Student: An arginine in a target loop lies among the antibody's acidic and aromatic side chains. What site is this?

The target sequence is: RKLHIKSFGCQMNVYDAQRMVDALAPEGFVETANADEADLVILNTCHIREKASEKVYSELGRLRVAKDEAALQGRRMNIAVAGCVAQAEGAEIIRRQPAVDVVVGPQSYHHLPQLLAEAAR

The starting Fv is: VH: QVQLVQSGAEVKKPGASVKVSCKASGYTFTFYMMNWVRQAPRQGLEWMGMINPNNGVTRYAQKFKDRVTMTRDTSTSTVYMELSSLRSEDTAVYYCAREDDDIEIEQELDYWGQGTLVTVSS VL: DIVMTQTPLSLSVTPGQPASISCRSSESLLFSDGYSYLYWYLHKPGQPPQLLIYLASKRASGVPDRFSGSGSGTDFTLKISRVEAEDVGVYYCMQELGATDTFGGGTKVEIK

Co-folded model of the target and the binder:
Amino acid sequence: RKLHIKSFGCQMNVYDAQRMVDALAPEGFVETANADEADLVILNTCHIREKASEKVYSELGRLRVAKDEAALQGRRMNIAVAGCVAQAEGAEIIRRQPAVDVVVGPQSYHHLPQLLAEAAR
Amino acid sequence: QVQLVQSGAEVKKPGASVKVSCKASGYTFTFYMMNWVRQAPRQGLEWMGMINPNNGVTRYAQKFKDRVTMTRDTSTSTVYMELSSLRSEDTAVYYCAREDDDIEIEQELDYWGQGTLVTVSS
Amino acid sequence: DIVMTQTPLSLSVTPGQPASISCRSSESLLFSDGYSYLYWYLHKPGQPPQLLIYLASKRASGVPDRFSGSGSGTDFTLKISRVEAEDVGVYYCMQELGATDTFGGGTKVEIK
């Protein structure tokens, strides 16, 4: 299975991205630079300004289109939102963008495999 | 190429409303937030608010919060800014400006419309 | 709101000479990602505003290298190494760290 992590901001998000990669490696996820082939795209939202939180929803709109296109080709692409915006906004993210499958805060990255399994049902 | 084309100048009386349009072309309309900025005569620039064209969510500057409404029509790639209860101090040139949504670069208001003069006089 | 203060209010410059414009914010614009969210715009007569400098020091596409931005936190400077006739207009700093954007009061640059 292929994983793509899209990170907002600068190198400060590198640590959280690596933690998520490590949490998902036992589940058979391998990183790809190409979101078009990913089975899971994680939008990593640490270190984002308050006004820029709306850019998260703009990017989720683009990911919704990619998810719909994958579905037309018979492929399931999952969308997760991780990090500080996920922590702050929680379930509101899914309310505003129902295409999001998983929302995970910075303290819960070790739960990613379980959360993805539950979303698959 | 990116273009933002605004509706023409308007003359209004105090207490009326005005609705300015901004038609976008040259990019995927729903992928970029749109901002509105105005400039009154002999004054500086003033941010009024923004709209996410994908879902219609808005954020307004506190000064305008009770009088401004921003909307969009995705079928025509057009955003609208409506300002109600007009006063003479609302006489200004109103600009739409696209938000740069490159998450690595953050260039912010990168493309601007040509401006729309709204004159409020009795 | 974050208050942005520009100095000077106006500047009359001999062509070919340098110019310097100062912008100070009421709060630090430095965010935890390492960037200061400070922008410089030029409003030329008869045109919409155009972006010159983003993130305090980065030149926008198409902006001549005679324009440079510097500073961090609360104190920022725009420099024009050699002022040309097409540089006439009003220069604004803007911040986008807070919940709302705010602009400085502007600095009018004229050729004398």

Tutor: That is Arg49 of the MTTase N-terminal domain of Rhodopseudomonas palustris tRNA-2-methylthio-N(6)-dimethylallyladenosine synthase. It forms a basic patch with the helical residues Lys51 and Lys55. Antibody residues are marked heavy or light, the rest are the target's, and numbering is sequential along each chain. All structures and outcomes here are predictions, with no binding measured.

Student: The first mutant combines heavy Glu106Asp, light Phe31Tyr and light Asp101Pro. The glutamate pairs with Arg49 and Lys55, the phenylalanine rests on His47, Ile48 and Arg49, and light Asp101 pairs with Lys51. Should these go into affinity maturation?

Tutor: No; they are predicted to undermine binding. None of the new side chains is placed reliably. Weaker charge pairing is a plausible cause, though no single swap can be blamed. The start remains the working design.

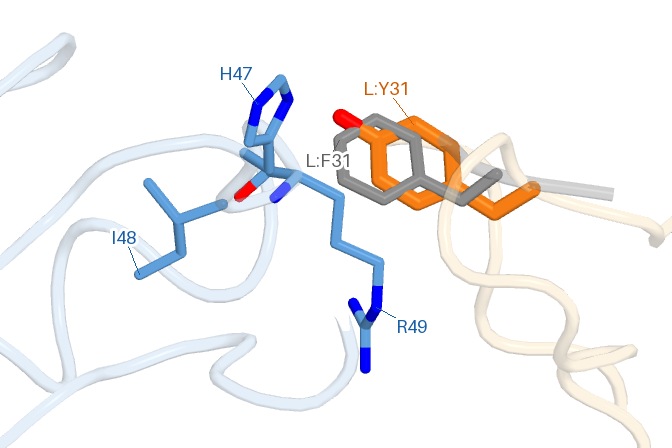
Light Phe31Tyr, with the old side chain gray and the new one orange, beside target His47, Ile48 and Arg49 in blue. The close-ups each come from a single predicted structure, whose polar contacts are dashed; the description keeps to bonds found in a majority of the models.

Student: Heavy Glu99 forms salt bridges with Lys51 and Lys55, and heavy Glu108 with Arg49 and Lys55. Characterise the outcome of heavy Glu99Trp with Glu108Tyr.

Tutor: Impaired predicted binding, so both are dropped. The pose is uncertain, but bulky neutral rings are probably poor substitutes for carboxylates facing a basic patch.

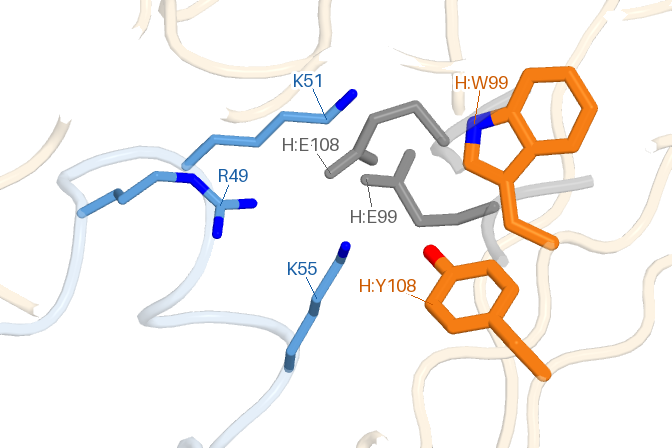
Heavy Glu99Trp and Glu108Tyr with target Arg49, Lys51 and Lys55.

Student: Heavy Ile103, in CDR-H3, leans on Phe8. Estimate whether heavy Ile103Leu improves, impairs or maintains binding.

Tutor: It likely maintains it, by the prediction. Leucine keeps Phe8 and reaches Lys55, apparently doing much the same hydrophobic job. The working design stays.

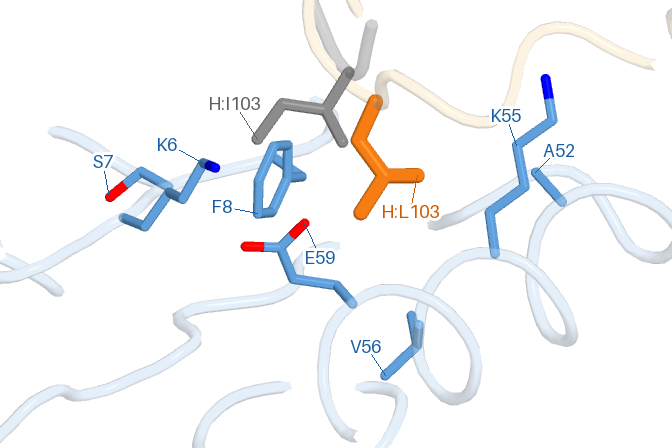
Heavy Ile103Leu near target Phe8 and Lys55.

Student: I wonder how heavy Val57Tyr with light Tyr37Trp and Ala99Trp affects recognition. The valine touches Glu54 and Arg96, light Tyr37 hydrogen-bonds to Arg49, and the alanine meets Glu50.

Tutor: Modelled recognition looks essentially the same, so none is kept. Light Trp99 spreads across Glu50, Lys51 and Glu54, but heavy Tyr57 loses Arg96, and light Trp37 touches Arg49 without the hydrogen bond. Gains and losses may cancel.

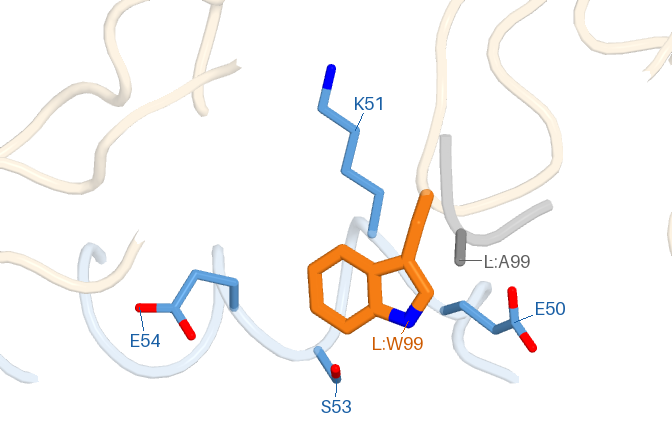
Light Ala99Trp with target Glu50, Lys51 and Glu54.

Student: Up, down or flat: binding after light Tyr37Trp alone, replacing that hydrogen-bond partner of Arg49?

Tutor: Flat in the prediction, and not adopted. Tryptophan still lies against Arg49, suggesting that the tyrosine's hydrogen bond is dispensable.

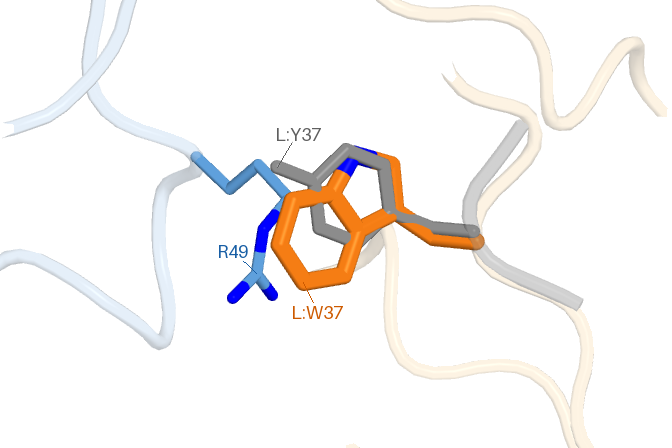
Light Tyr37Trp beside target Arg49.

Student: Should heavy Ile103Leu with light Ala99Leu go into affinity maturation? The original residues touch Phe8 and Glu50, respectively.

Tutor: Optional; predicted binding seems unaffected, and they are left out. Heavy Leu103 holds Phe8 and light Leu99 covers Glu50 and Lys51, while heavy Glu99 loses its salt bridge to Lys51. Extra bulk at light 99 seems to buy little.

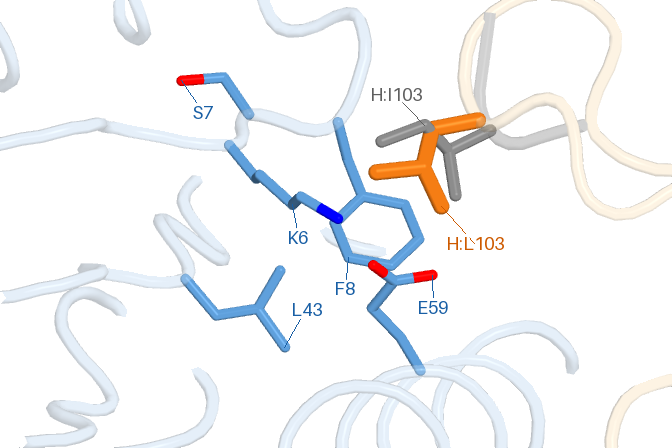
Heavy Ile103Leu near target Lys6, Ser7 and Phe8.

Student: Light Ser32 hydrogen-bonds to His47, light Gly98 grazes Lys51, and light Asp101 pairs with that lysine. Characterise light Ser32Leu, Gly98Gln and Asp101Trp together.

Tutor: Impaired binding, as computed, so the mutant is discarded. Its new contacts cannot be trusted. As with the proline mutant, removing the carboxylate at light 101 may deprive Lys51 of a partner, but neither isolates that swap.

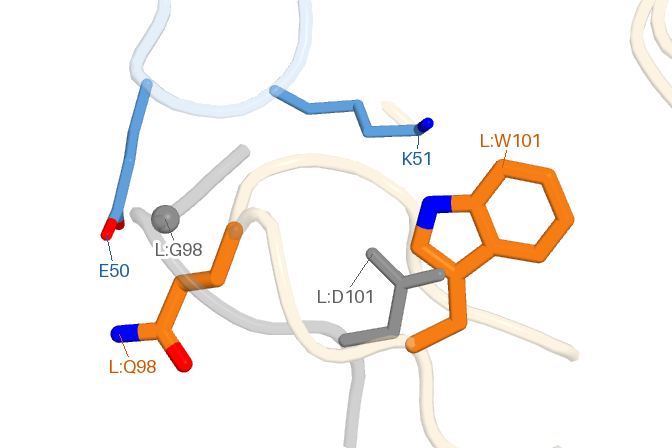
Light Asp101Trp and Gly98Gln with target Glu50 and Lys51.

Student: Estimate the effect of heavy Met33His with light Tyr37Asp and Ala99Lys. The methionine sits against Glu54 and Lys55, the tyrosine against Arg49, and the alanine against Glu50.

Tutor: They likely maintain predicted binding, and the working design stands. The histidine adds a hydrogen bond to Ser58, light Asp37 pairs with Arg49, and light Lys99 with Glu50. However, the pose shifts, heavy Met50 leaves Lys51 and Glu54, and heavy Glu106 loses Arg49. The new salt bridges may merely replace what is lost.

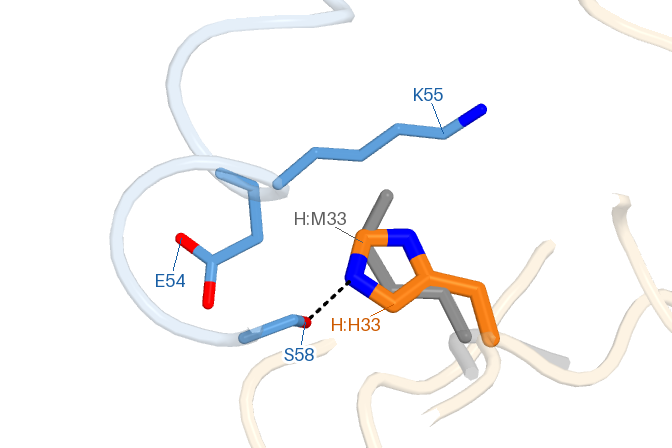
Heavy Met33His with target Glu54, Lys55 and Ser58.

Student: Could you help me understand how light Phe31Arg with Tyr37Leu affects recognition? Both original rings touch Arg49, and the phenylalanine also covers His47 and Ile48.

Tutor: Predicted recognition looks about the same, though doubtfully so, since neither new residue has a dependable position. Contacts cannot explain this result, and neither swap is kept.

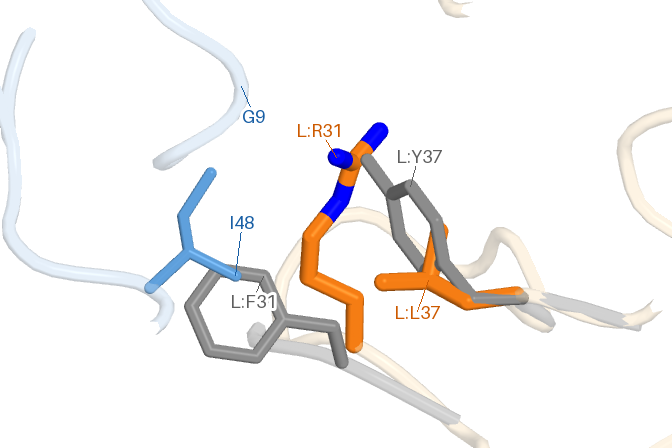
Light Phe31Arg and Tyr37Leu near target Gly9 and Ile48, with the old binder laid onto the new pose.

Student: Up, down or flat after light Ser32Trp, replacing the serine that hydrogen-bonds to His47?

Tutor: Flat, as modelled. The tryptophan's placement is too uncertain to suggest why, and the serine stays.

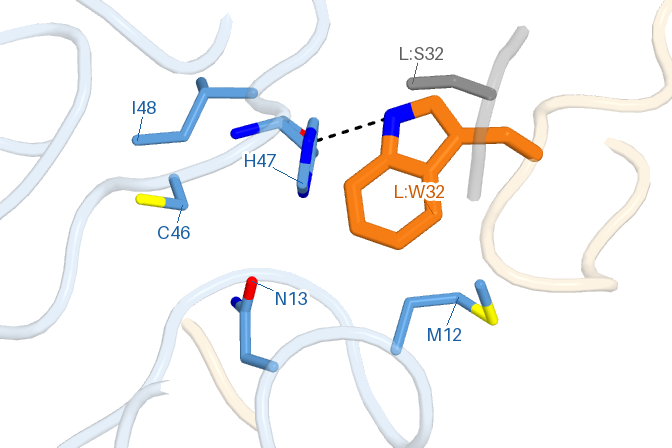
Light Ser32Trp near target Met12, His47 and Ile48.

Student: Should heavy Arg59Glu with Ile103Trp go into affinity maturation? The arginine only brushes Glu50, Lys51 and Ser53, while the isoleucine contacts Phe8.

Tutor: Optional; computed binding seems unaffected, so neither advances. The glutamate finds no lasting partner. The tryptophan reaches Lys6, Phe8, Leu43, Thr45, Ile48 and Val56, but Arg49 loses its hydrogen bond to light Tyr37 and salt bridge to light Glu96. Broader packing here apparently brings no net benefit.

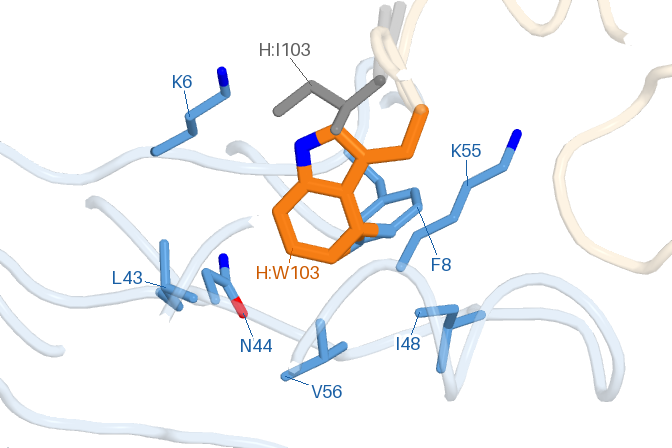
Heavy Ile103Trp among target Lys6, Phe8, Leu43, Ile48 and Val56.

Student: Characterise light Phe31Tyr alone, where the original ring lies along His47, Ile48 and Arg49.

Tutor: Unchanged predicted binding, so it is not retained. Tyrosine preserves those contacts and hydrogen-bonds to the Ile48 backbone, perhaps just repaying the cost of taking its hydroxyl out of water. This suggests that the first mutant's setback involves its other swaps.

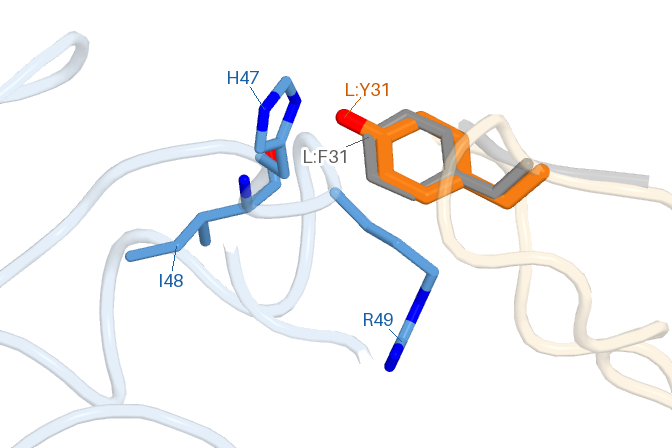
Light Phe31Tyr with target His47, Ile48 and Arg49.

Student: Estimate the effect of light Phe31His with Glu96Asp. The phenylalanine covers that same loop; the glutamate pairs with Arg49 and Lys51 and makes a backbone hydrogen bond to Arg49.

Tutor: They likely improve binding, the prediction says, and this becomes the working design. Both replacements keep those contacts, while light Tyr37 loses its hydrogen bond to Arg49, so the contacts offer no clear explanation. A shorter acid and a smaller, polar ring may fit better around Arg49, but their contributions cannot be separated.

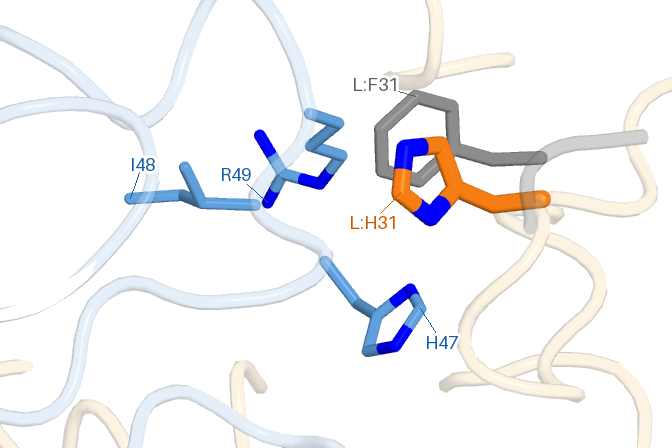
Light Phe31His with target His47, Ile48 and Arg49.

Student: I wonder how recognition responds to adding heavy Asn55Trp, heavy Glu104Asn and light Tyr35Asn. Heavy Asn55 skims Glu54 and Arg96, and heavy Glu104 skims Ile5, Lys6, Ser7 and Gly9. Light Tyr35 rests on Gly9 and Cys10, hydrogen-bonding to the Gly9 backbone.

Tutor: Predicted recognition improves, and all three join the working design. Heavy Trp55 lies against Tyr57 and hydrogen-bonds to the Arg96 backbone, while nearby heavy Asn52 gains Glu54 and Ser58. Heavy Asn104 hardly reaches Ser7, and light Asn35 has no stable contact. An indole offers both a broad face and a hydrogen-bond donor, which may suit this spot, but no mutant tests it alone.

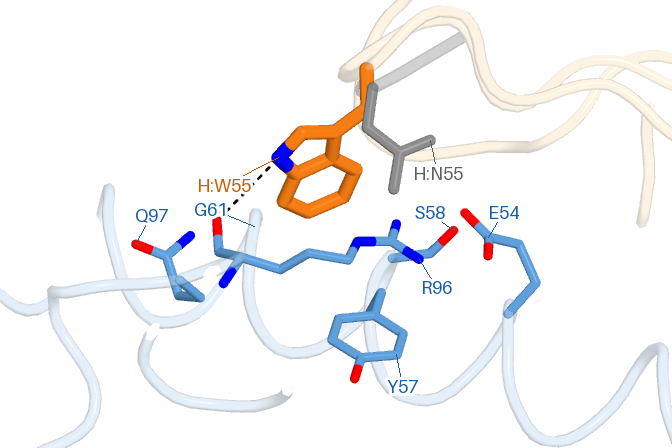
Heavy Asn55Trp with target Glu54, Tyr57, Ser58 and Arg96.

Student: Heavy Ile103 now touches Lys6, Ser7 and Phe8. Up, down or flat after heavy Ile103Lys?

Tutor: Up in the prediction, and it is carried forward. The lysine makes no persistent target contact, but light Asp96 gains a salt bridge to Lys55 and heavy Phe31 meets Gly61. Since the leucine and tryptophan mutants bring no gain, hydrophobic packing here seems dispensable. Lysine may favor solvent and let the interface settle differently, though its own contacts do not explain the result.

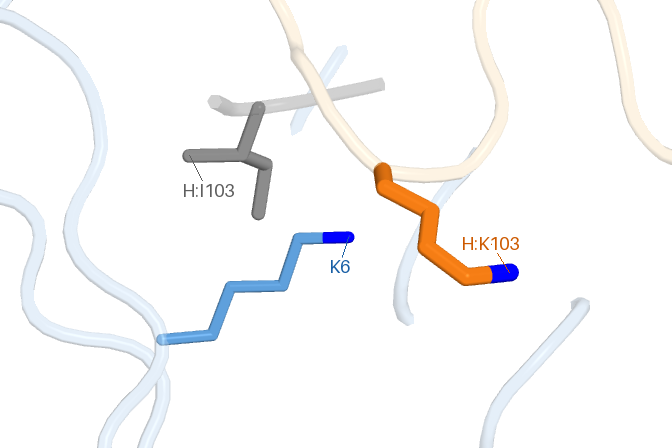
Heavy Ile103Lys near target Lys6, with the old binder laid onto the new pose.

Student: Which design is best overall?

Tutor: The one carrying heavy Asn55Trp, Ile103Lys and Glu104Asn with light Phe31His, Tyr35Asn and Glu96Asp. Its predicted binding is far better than the start's, with moderate confidence in the interface.

Its sequence is: VH: QVQLVQSGAEVKKPGASVKVSCKASGYTFTFYMMNWVRQAPRQGLEWMGMINPNWGVTRYAQKFKDRVTMTRDTSTSTVYMELSSLRSEDTAVYYCAREDDDKNIEQELDYWGQGTLVTVSS VL: DIVMTQTPLSLSVTPGQPASISCRSSESLLHSDGNSYLYWYLHKPGQPPQLLIYLASKRASGVPDRFSGSGSGTDFTLKISRVEAEDVGVYYCMQDLGATDTFGGGTKVEIK

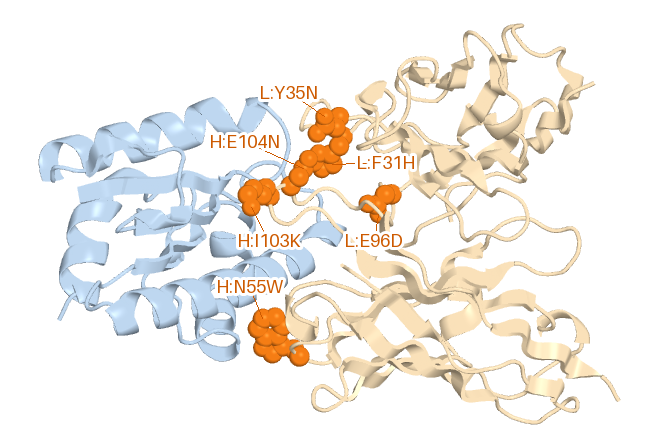
The final complex, with the target pale blue, the binder pale orange and side chains differing from the start as orange spheres.

Student: What does this target want from a binder?

Tutor: The predictions favor acids facing the basic patch: light Asp96 for Arg49, Lys51 and Lys55, light Asp101 for Lys51, and heavy Glu99 for Lys55. Around Arg49, they favor the rings of light His31 and Tyr37 alongside the aliphatic light Leu97. Along the helix, the best model sets aromatic heavy Trp55 against Tyr57, heavy Phe31 against Gly61, Arg62 and Val65, and polar heavy Asn52 by Glu54 and Ser58. At heavy 103, lysine is preferred to isoleucine.

They disfavor mutants that trade the acids at light 101, or heavy 99 and 108, for aromatics or proline, although that evidence comes from combined swaps. Added bulk or an extra hydrogen bond often leaves predicted binding where it was.